# A minibinder against a reverse transcriptase domain-containing protein

The starting design is a 90-residue minibinder that lays four strands and a loop against a mostly helical patch on its target, a reverse transcriptase domain-containing protein. Every structure and outcome here is a computed prediction, with no lab measurement behind it.

Target: MLSKEKDGELDGDVSHRIRTGWMKWKSASGFLCDRGMPTRLKGKFYRIAIRPALLYGVECWAVKQCHIQKMSVAEMRMLRWMCGHTRKDRVRNETIRQRVGVAPIEDKMRESRLRWFGHVPNRPSDAPVRRVEMCGEEAGKRGRGRPKQTWVRGVRSDMLLLGLDEGMTLERTKWRAGIHVKE

Starting design: MFKIYKIGDDHKLLRLKYKDKNGKERIAVLILEKDGGNYKVLALLDPDEEFPYLASENPSLFEGVVFKESFTEEEYKKAFEKIIKRFLEQ

Predicted starting complex, target first:
Amino acid sequence: MLSKEKDGELDGDVSHRIRTGWMKWKSASGFLCDRGMPTRLKGKFYRIAIRPALLYGVECWAVKQCHIQKMSVAEMRMLRWMCGHTRKDRVRNETIRQRVGVAPIEDKMRESRLRWFGHVPNRPSDAPVRRVEMCGEEAGKRGRGRPKQTWVRGVRSDMLLLGLDEGMTLERTKWRAGIHVKE
Amino acid sequence: MFKIYKIGDDHKLLRLKYKDKNGKERIAVLILEKDGGNYKVLALLDPDEEFPYLASENPSLFEGVVFKESFTEEEYKKAFEKIIKRFLEQ
């Protein structure tokens, strides 16, 4: 059974993030579309000024694949314009991302979730439960309620994918190195 | 070639070509945000550097360098060049 209530609210949040990202991108289009600007510099600007608007609050979302796809499509359109390409050029997404130095948005969303997970205060015996509750409080302040069980499952899946365990959050330097996505 | 990009009402980006210690030509971008009658530095970007140099994390790089709203293009360039000189000295 799909959570249609969750999908409806998250769909609006995703659309808002994409709209906000486009607003910022368009205001900087004179710079981002300048052919005399190194593509790597455009990418660095994108990563600090545009992508944060796309990813705001995402660390506590129970994100579905369709939401990742929507954000990825929007981002790829922005990046292609920065390189002077359109979808008709048939240049692969990997090639565009390598030229601008922008990692796949799914990977950065995972990094954001794991960075947030590692930031909550650690307590030895109840750390997993306390992290979920702390994230819910922060998400509530950002306009979302408490994280759902699907968020917890997603974080555990992310850790398994990266070969991390919860105890590693106690060693912040190792944790940050293990979650870092190079770009 | 030095260039100024206006981004909305409150931001400017400055592009500067410069030579590094080895004589290699490089390009840097400085991000400015309007703050009263001046612009404050937010970050320095360089394509050969992995991370941006945020003003909050690199205060000594930008300390004492003023960008007035009334500056001419040459004055913006000279102010940026002071930052690049410091950048090359670290």

On the binder's first strand, K3 and Y5 meet target D34, while I7 reaches target S27, A28 and F45. From the other strands, L13, R15, I27, V29, I31 and L45 cover a largely nonpolar target surface that includes F31, M37, L41, F45 and I48. In the loop, binder E49 and E50 make backbone hydrogen bonds to target K44. All replacements are in the binder.

## Y5H

Y5 rests against target F31, D34 and M37 and hydrogen-bonds to D34. In the prediction, Y5H renders the binder less sticky toward the target. Histidine keeps only M37, and binder I7 and V29 also lose contacts. The smaller, more polar ring probably covers this surface less well, and tyrosine stays.

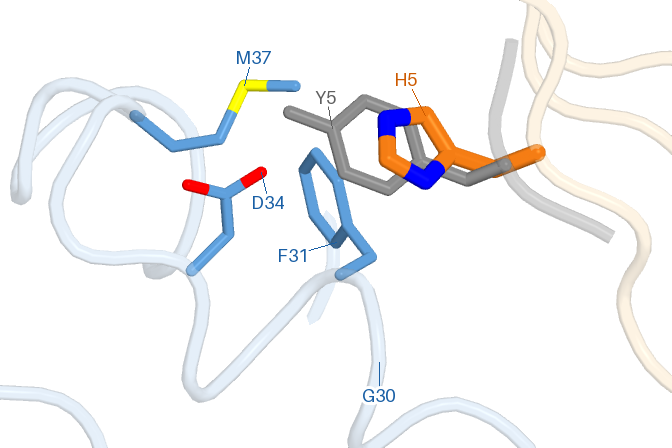
Y5H beside target G30, F31, D34 and M37, with the old side chain gray, the new one orange and target residues blue. Each close-up shows one of several predicted models, with close polar atoms joined by dashes; the text follows the consensus of the predictions, so the two can differ.

## K3R

K3 forms a salt bridge with target D34. The model says K3R leaves the interface about as strong as before. Arginine makes the same bridge, suggesting that either positive side chain serves. Lysine is retained.

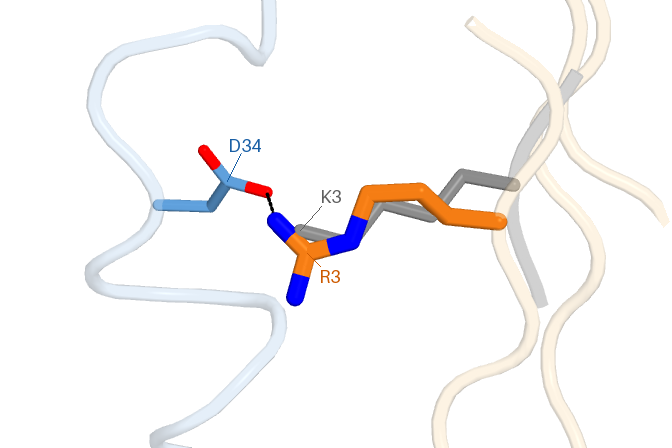
K3R beside target D34.

## L13I

L13, on the second strand, touches target F31 and F45. With L13I installed, the mutant is expected to prove an equivalent binder. Isoleucine reaches both rings, so branching seems unimportant at this size. Leucine stays.

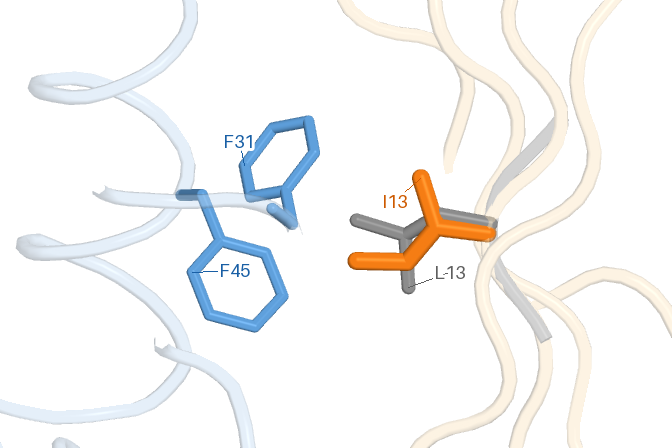
L13I with target F31 and F45.

## F51E

F51, in the loop, only grazes target H180. Computed for F51E: tighter binding to the target. Glutamate forms a salt bridge with target R47, which likely offers more than an underused aromatic ring. This mutant becomes the best design so far.

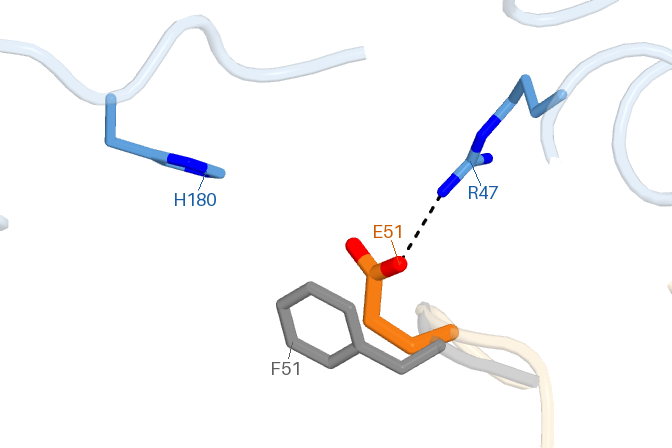
F51E with target R47 and H180.

## R15H

R15, on the second strand, lies against target M37. As modelled, R15H makes the binder less sticky than the best design so far, and it is set aside. Histidine still touches M37, but binder V29 no longer does, so the ring may disturb nearby packing.

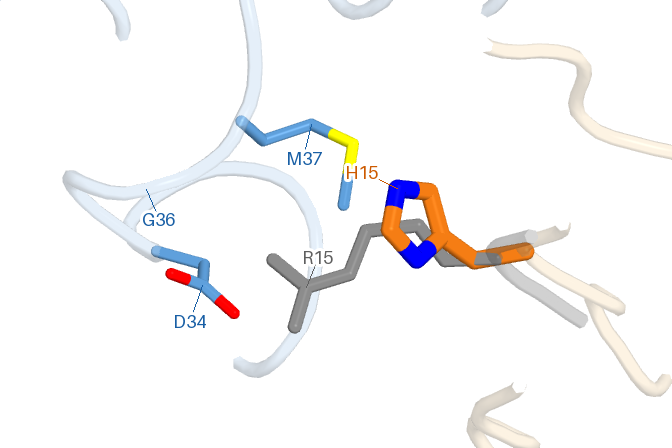
R15H near target D34, G36 and M37.

## I7E/D46I/E51D

I7 contacts target S27, A28 and F45, loop residue D46 brushes target L41 and K44, and E51 pairs with target R47. The model says I7E/D46I/E51D greatly weakens the interface, so none is kept. D51 preserves the salt bridge and I46 remains marginal, while E7 loses F45. A charge beside that nonpolar surface is a plausible cause, but no replacement is tested alone.

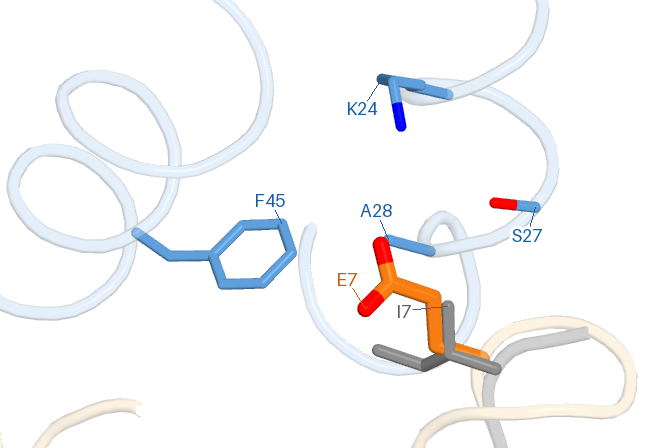
I7E near target K24, S27, A28 and F45.

## R15V

R15 still leans on target M37 in the best design so far. With R15V installed, the mutant is predicted to be a superior binder, and it is carried forward. Valine touches both F31 and M37 of the target. Binder L45 gains target I48 and E50 gains a backbone bond to target K44, although Y5, I7 and V29 lose contacts. A compact nonpolar side chain seems to suit this spot better than arginine or histidine.

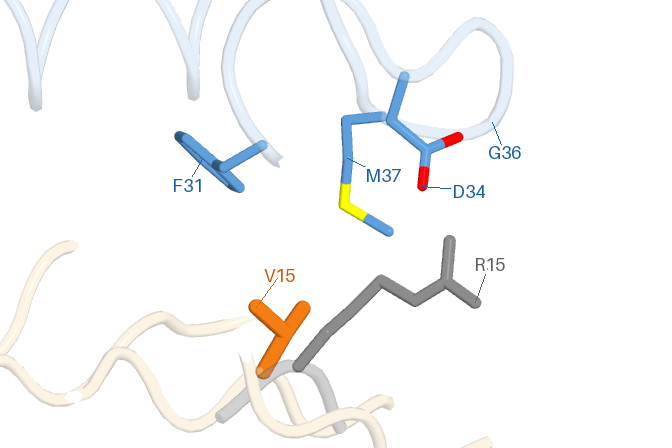
R15V with target F31, D34, G36 and M37.

## L13A

L13 spans target F31 and F45. The computed result for L13A is weaker binding. Alanine makes no lasting contact, and binder I7 picking up F45 does not make up the difference. Since isoleucine is tolerated, the position probably needs nonpolar bulk to reach the rings. Leucine remains.

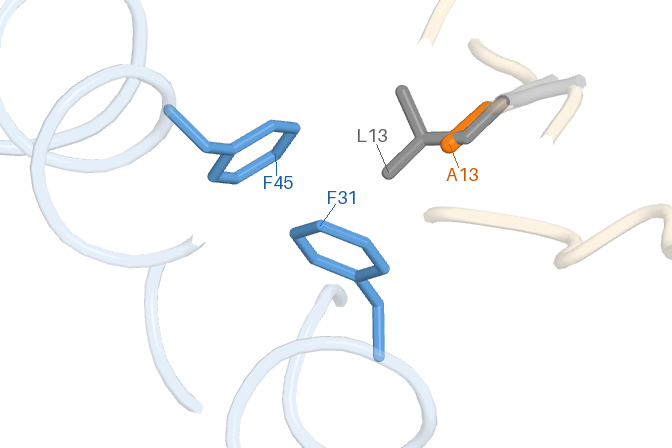
L13A with target F31 and F45.

## Y5H on the F51E/R15V design

Y5 now sits against target G30 and F31 and hydrogen-bonds to target D34. Here Y5H is predicted to render the binder far less sticky, and it is dropped. Histidine retains only F31. The penalty is larger than in the starting design, suggesting that a replacement's cost depends on its neighbors.

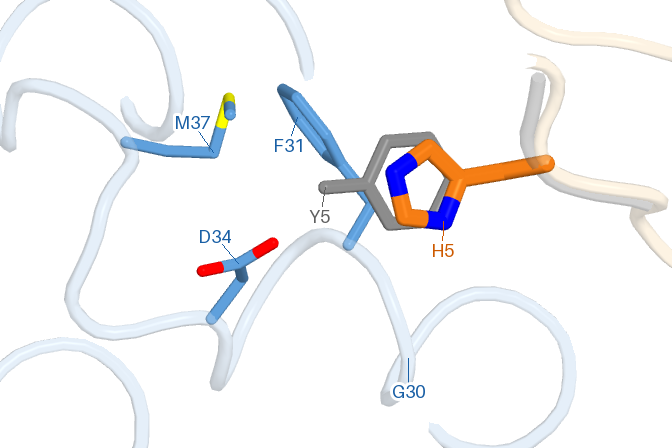
Y5H with target G30, F31, D34 and M37.

## Y5N

The same tyrosine, touching target G30, F31 and D34, becomes asparagine. According to the model, Y5N weakens the interface, so tyrosine stays. Asparagine has no stable target contact, and binder V15 loses F31 amid other shifts. Although it can form hydrogen bonds, asparagine is probably too short and polar to cover this surface.

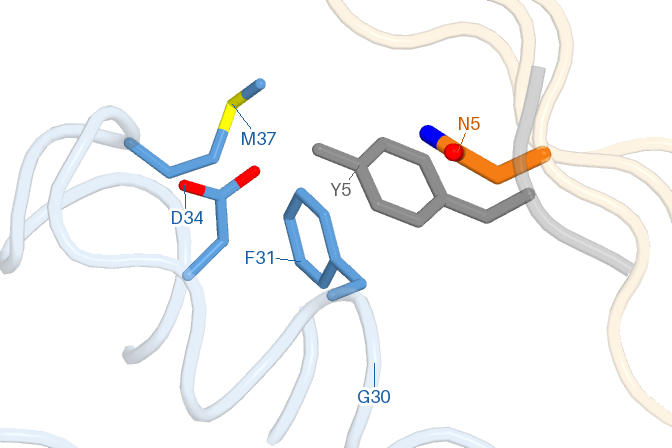
Y5N with target G30, F31, D34 and M37.

## P52Q

P52, in the loop, rests on target I48. With P52Q installed, the binder is expected to perform about equally well. Glutamine keeps that contact, so proline's rigid ring appears dispensable. The replacement is not adopted.

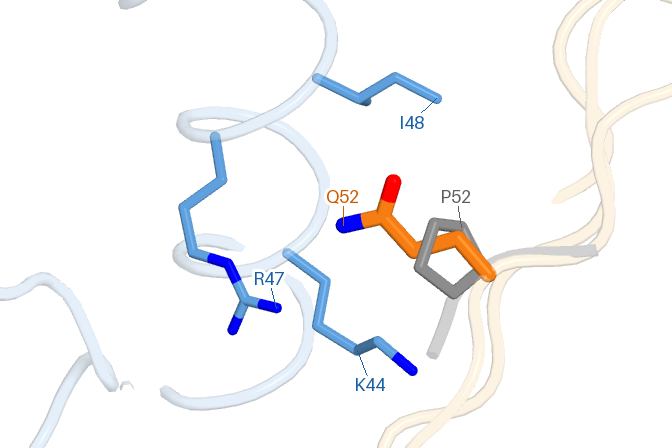
P52Q near target K44, R47 and I48.

## M1Y/I31M/E49D

At the binder's N terminus, M1 skims target M37. Third-strand I31 touches target F45, and the E49 backbone bonds to target K44. Computed for M1Y/I31M/E49D: weaker binding, so the set is discarded. Yet Y1 settles on M37, M31 adds target I48, and D49 keeps the bond. The contacts do not explain the loss or single out a replacement.

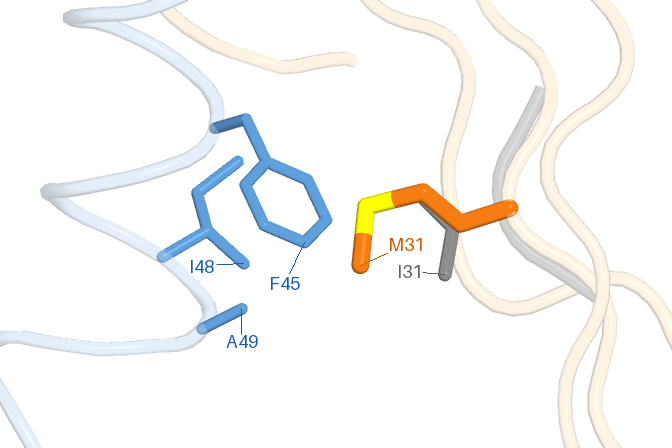
I31M with target F45, I48 and A49.

## I27Y/E49R/L54E

Third-strand I27 contacts target P38 and L41, E49 bonds through its backbone to target K44, and loop residue L54 scarcely reaches target I48. In the prediction, I27Y/E49R/L54E leaves the binder about as sticky as before, and it is not kept. Y27 and R49 preserve the old contacts, while E54 finds no steady partner. Position 49 may tolerate charge reversal because its bond uses the backbone, though offsetting effects are possible.

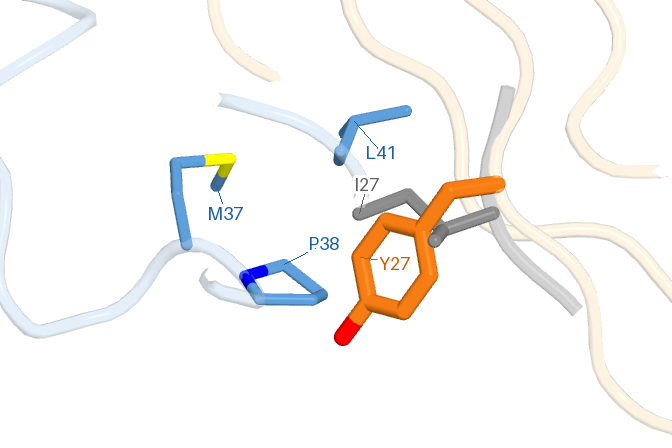
I27Y with target M37, P38 and L41.

## L45K

L45, on the fourth strand, nestles among target K44, F45 and I48. The model says L45K severely weakens the interface. It cannot place the mutant reliably, so no new contacts can be read. Lysine would likely bury a positive charge in a nonpolar patch next to the target's own K44. Leucine stays.

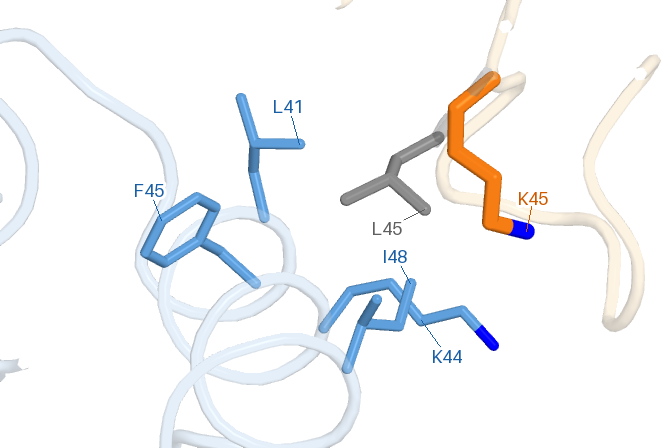
L45K with target L41, K44, F45 and I48.

## K6E/V29L/I31Y

First-strand K6 has only slight contact with target S27. On the third strand, V29 touches target F31 and L41, and I31 touches target F45. With K6E/V29L/I31Y installed, the mutant is predicted to prove a superior binder, and it becomes the best design so far. E6 stays peripheral, L29 keeps the same partners, and Y31 extends across target F45, I48 and A49. Fuller packing by the third strand is a likely reason, but the credit belongs to the set.

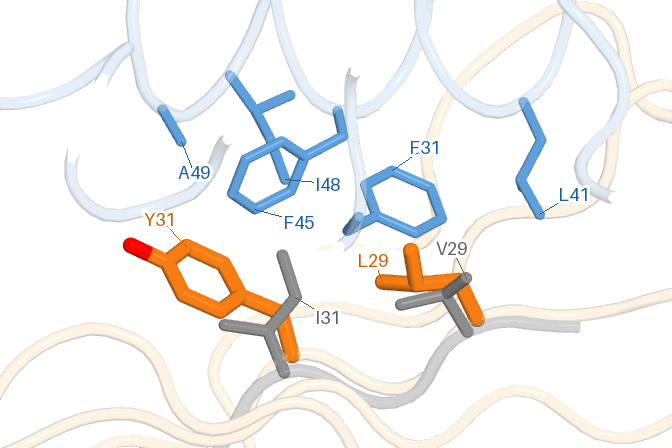
V29L and I31Y with target F31, L41, F45, I48 and A49.

## I27T

I27 lies on target P38 and L41. Computed for I27T: essentially unaltered binding. Threonine keeps P38 and gives up L41, perhaps at little cost because binder L29 and P47 also cover it. Isoleucine is retained.

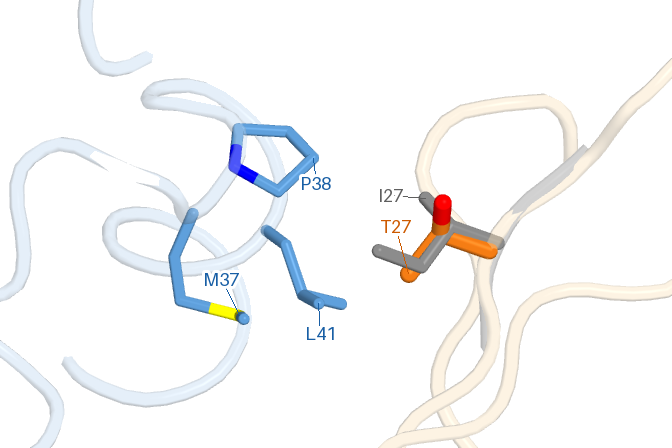
I27T with target M37, P38 and L41.

## I7L

I7 now touches target S27 and A28. As modelled, I7L renders the binder no more or less sticky, and it is not carried forward. Leucine adds target F45, which may matter little when binder L13, Y31 and L45 already surround that ring.

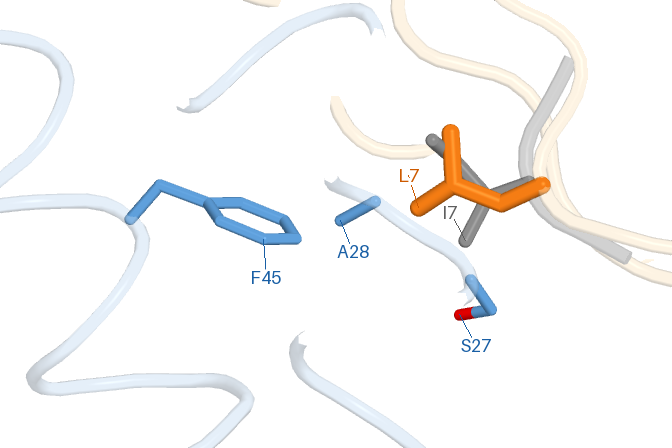
I7L with target S27, A28 and F45.

## Y5M

Y5 covers target G30, F31 and D34 and hydrogen-bonds to D34. The model says Y5M leaves interface strength about the same, and tyrosine stays. Methionine touches only F31, while contacts elsewhere are both gained and lost. Set beside histidine and asparagine, this suggests that nonpolar bulk matters more than the hydrogen bond, although those mutants have different backgrounds.

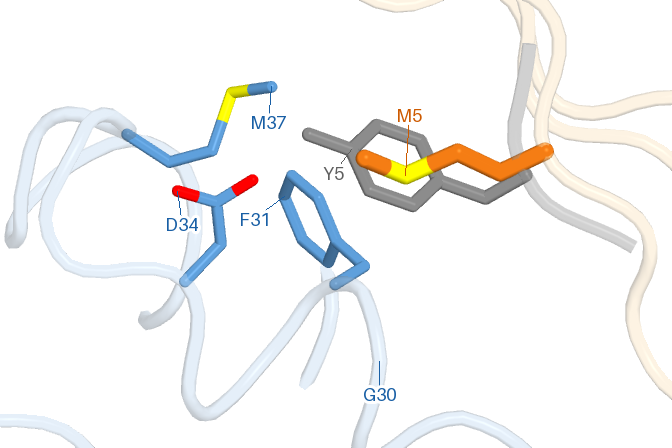
Y5M with target G30, F31, D34 and M37.

## K6E/R15V/V29L/I31Y/F51E

The best design overall combines these replacements. It is predicted to bind far better than the starting design, with a confidently modelled interface.

Final design: MFKIYEIGDDHKLLVLKYKDKNGKERIALLYLEKDGGNYKVLALLDPDEEEPYLASENPSLFEGVVFKESFTEEEYKKAFEKIIKRFLEQ

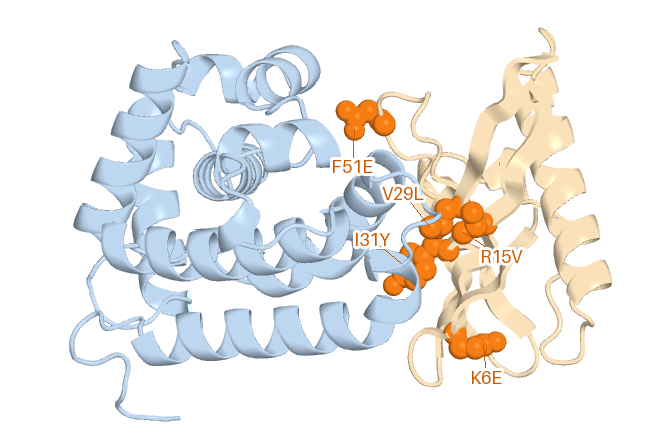
The whole final complex, with the target pale blue, the binder pale orange and side chains that differ from the start as orange spheres.

## What this target wants from a binder

The predictions favor broad nonpolar coverage of target F31, M37, L41, F45 and I48. On the binder, that means tyrosine or methionine at position 5, leucine or isoleucine at 13, a compact valine at 15 and leucine at 45. Leucine at 29 and tyrosine at 31 are favored as a set with K6E.

Around this core, the favored designs pair a positive residue at binder position 3 with target D34 and glutamate at 51 with target R47, while the loop backbone bonds to target K44. Binder positions 27 and 52 tolerate the alternatives tried, and position 7 accepts isoleucine or leucine.

The predictions disfavor lysine at 45, histidine or asparagine at 5, alanine at 13 and histidine at 15. A negative charge at 7 is also suspect, though tested only in combination. Added contacts alone do not guarantee tighter predicted binding.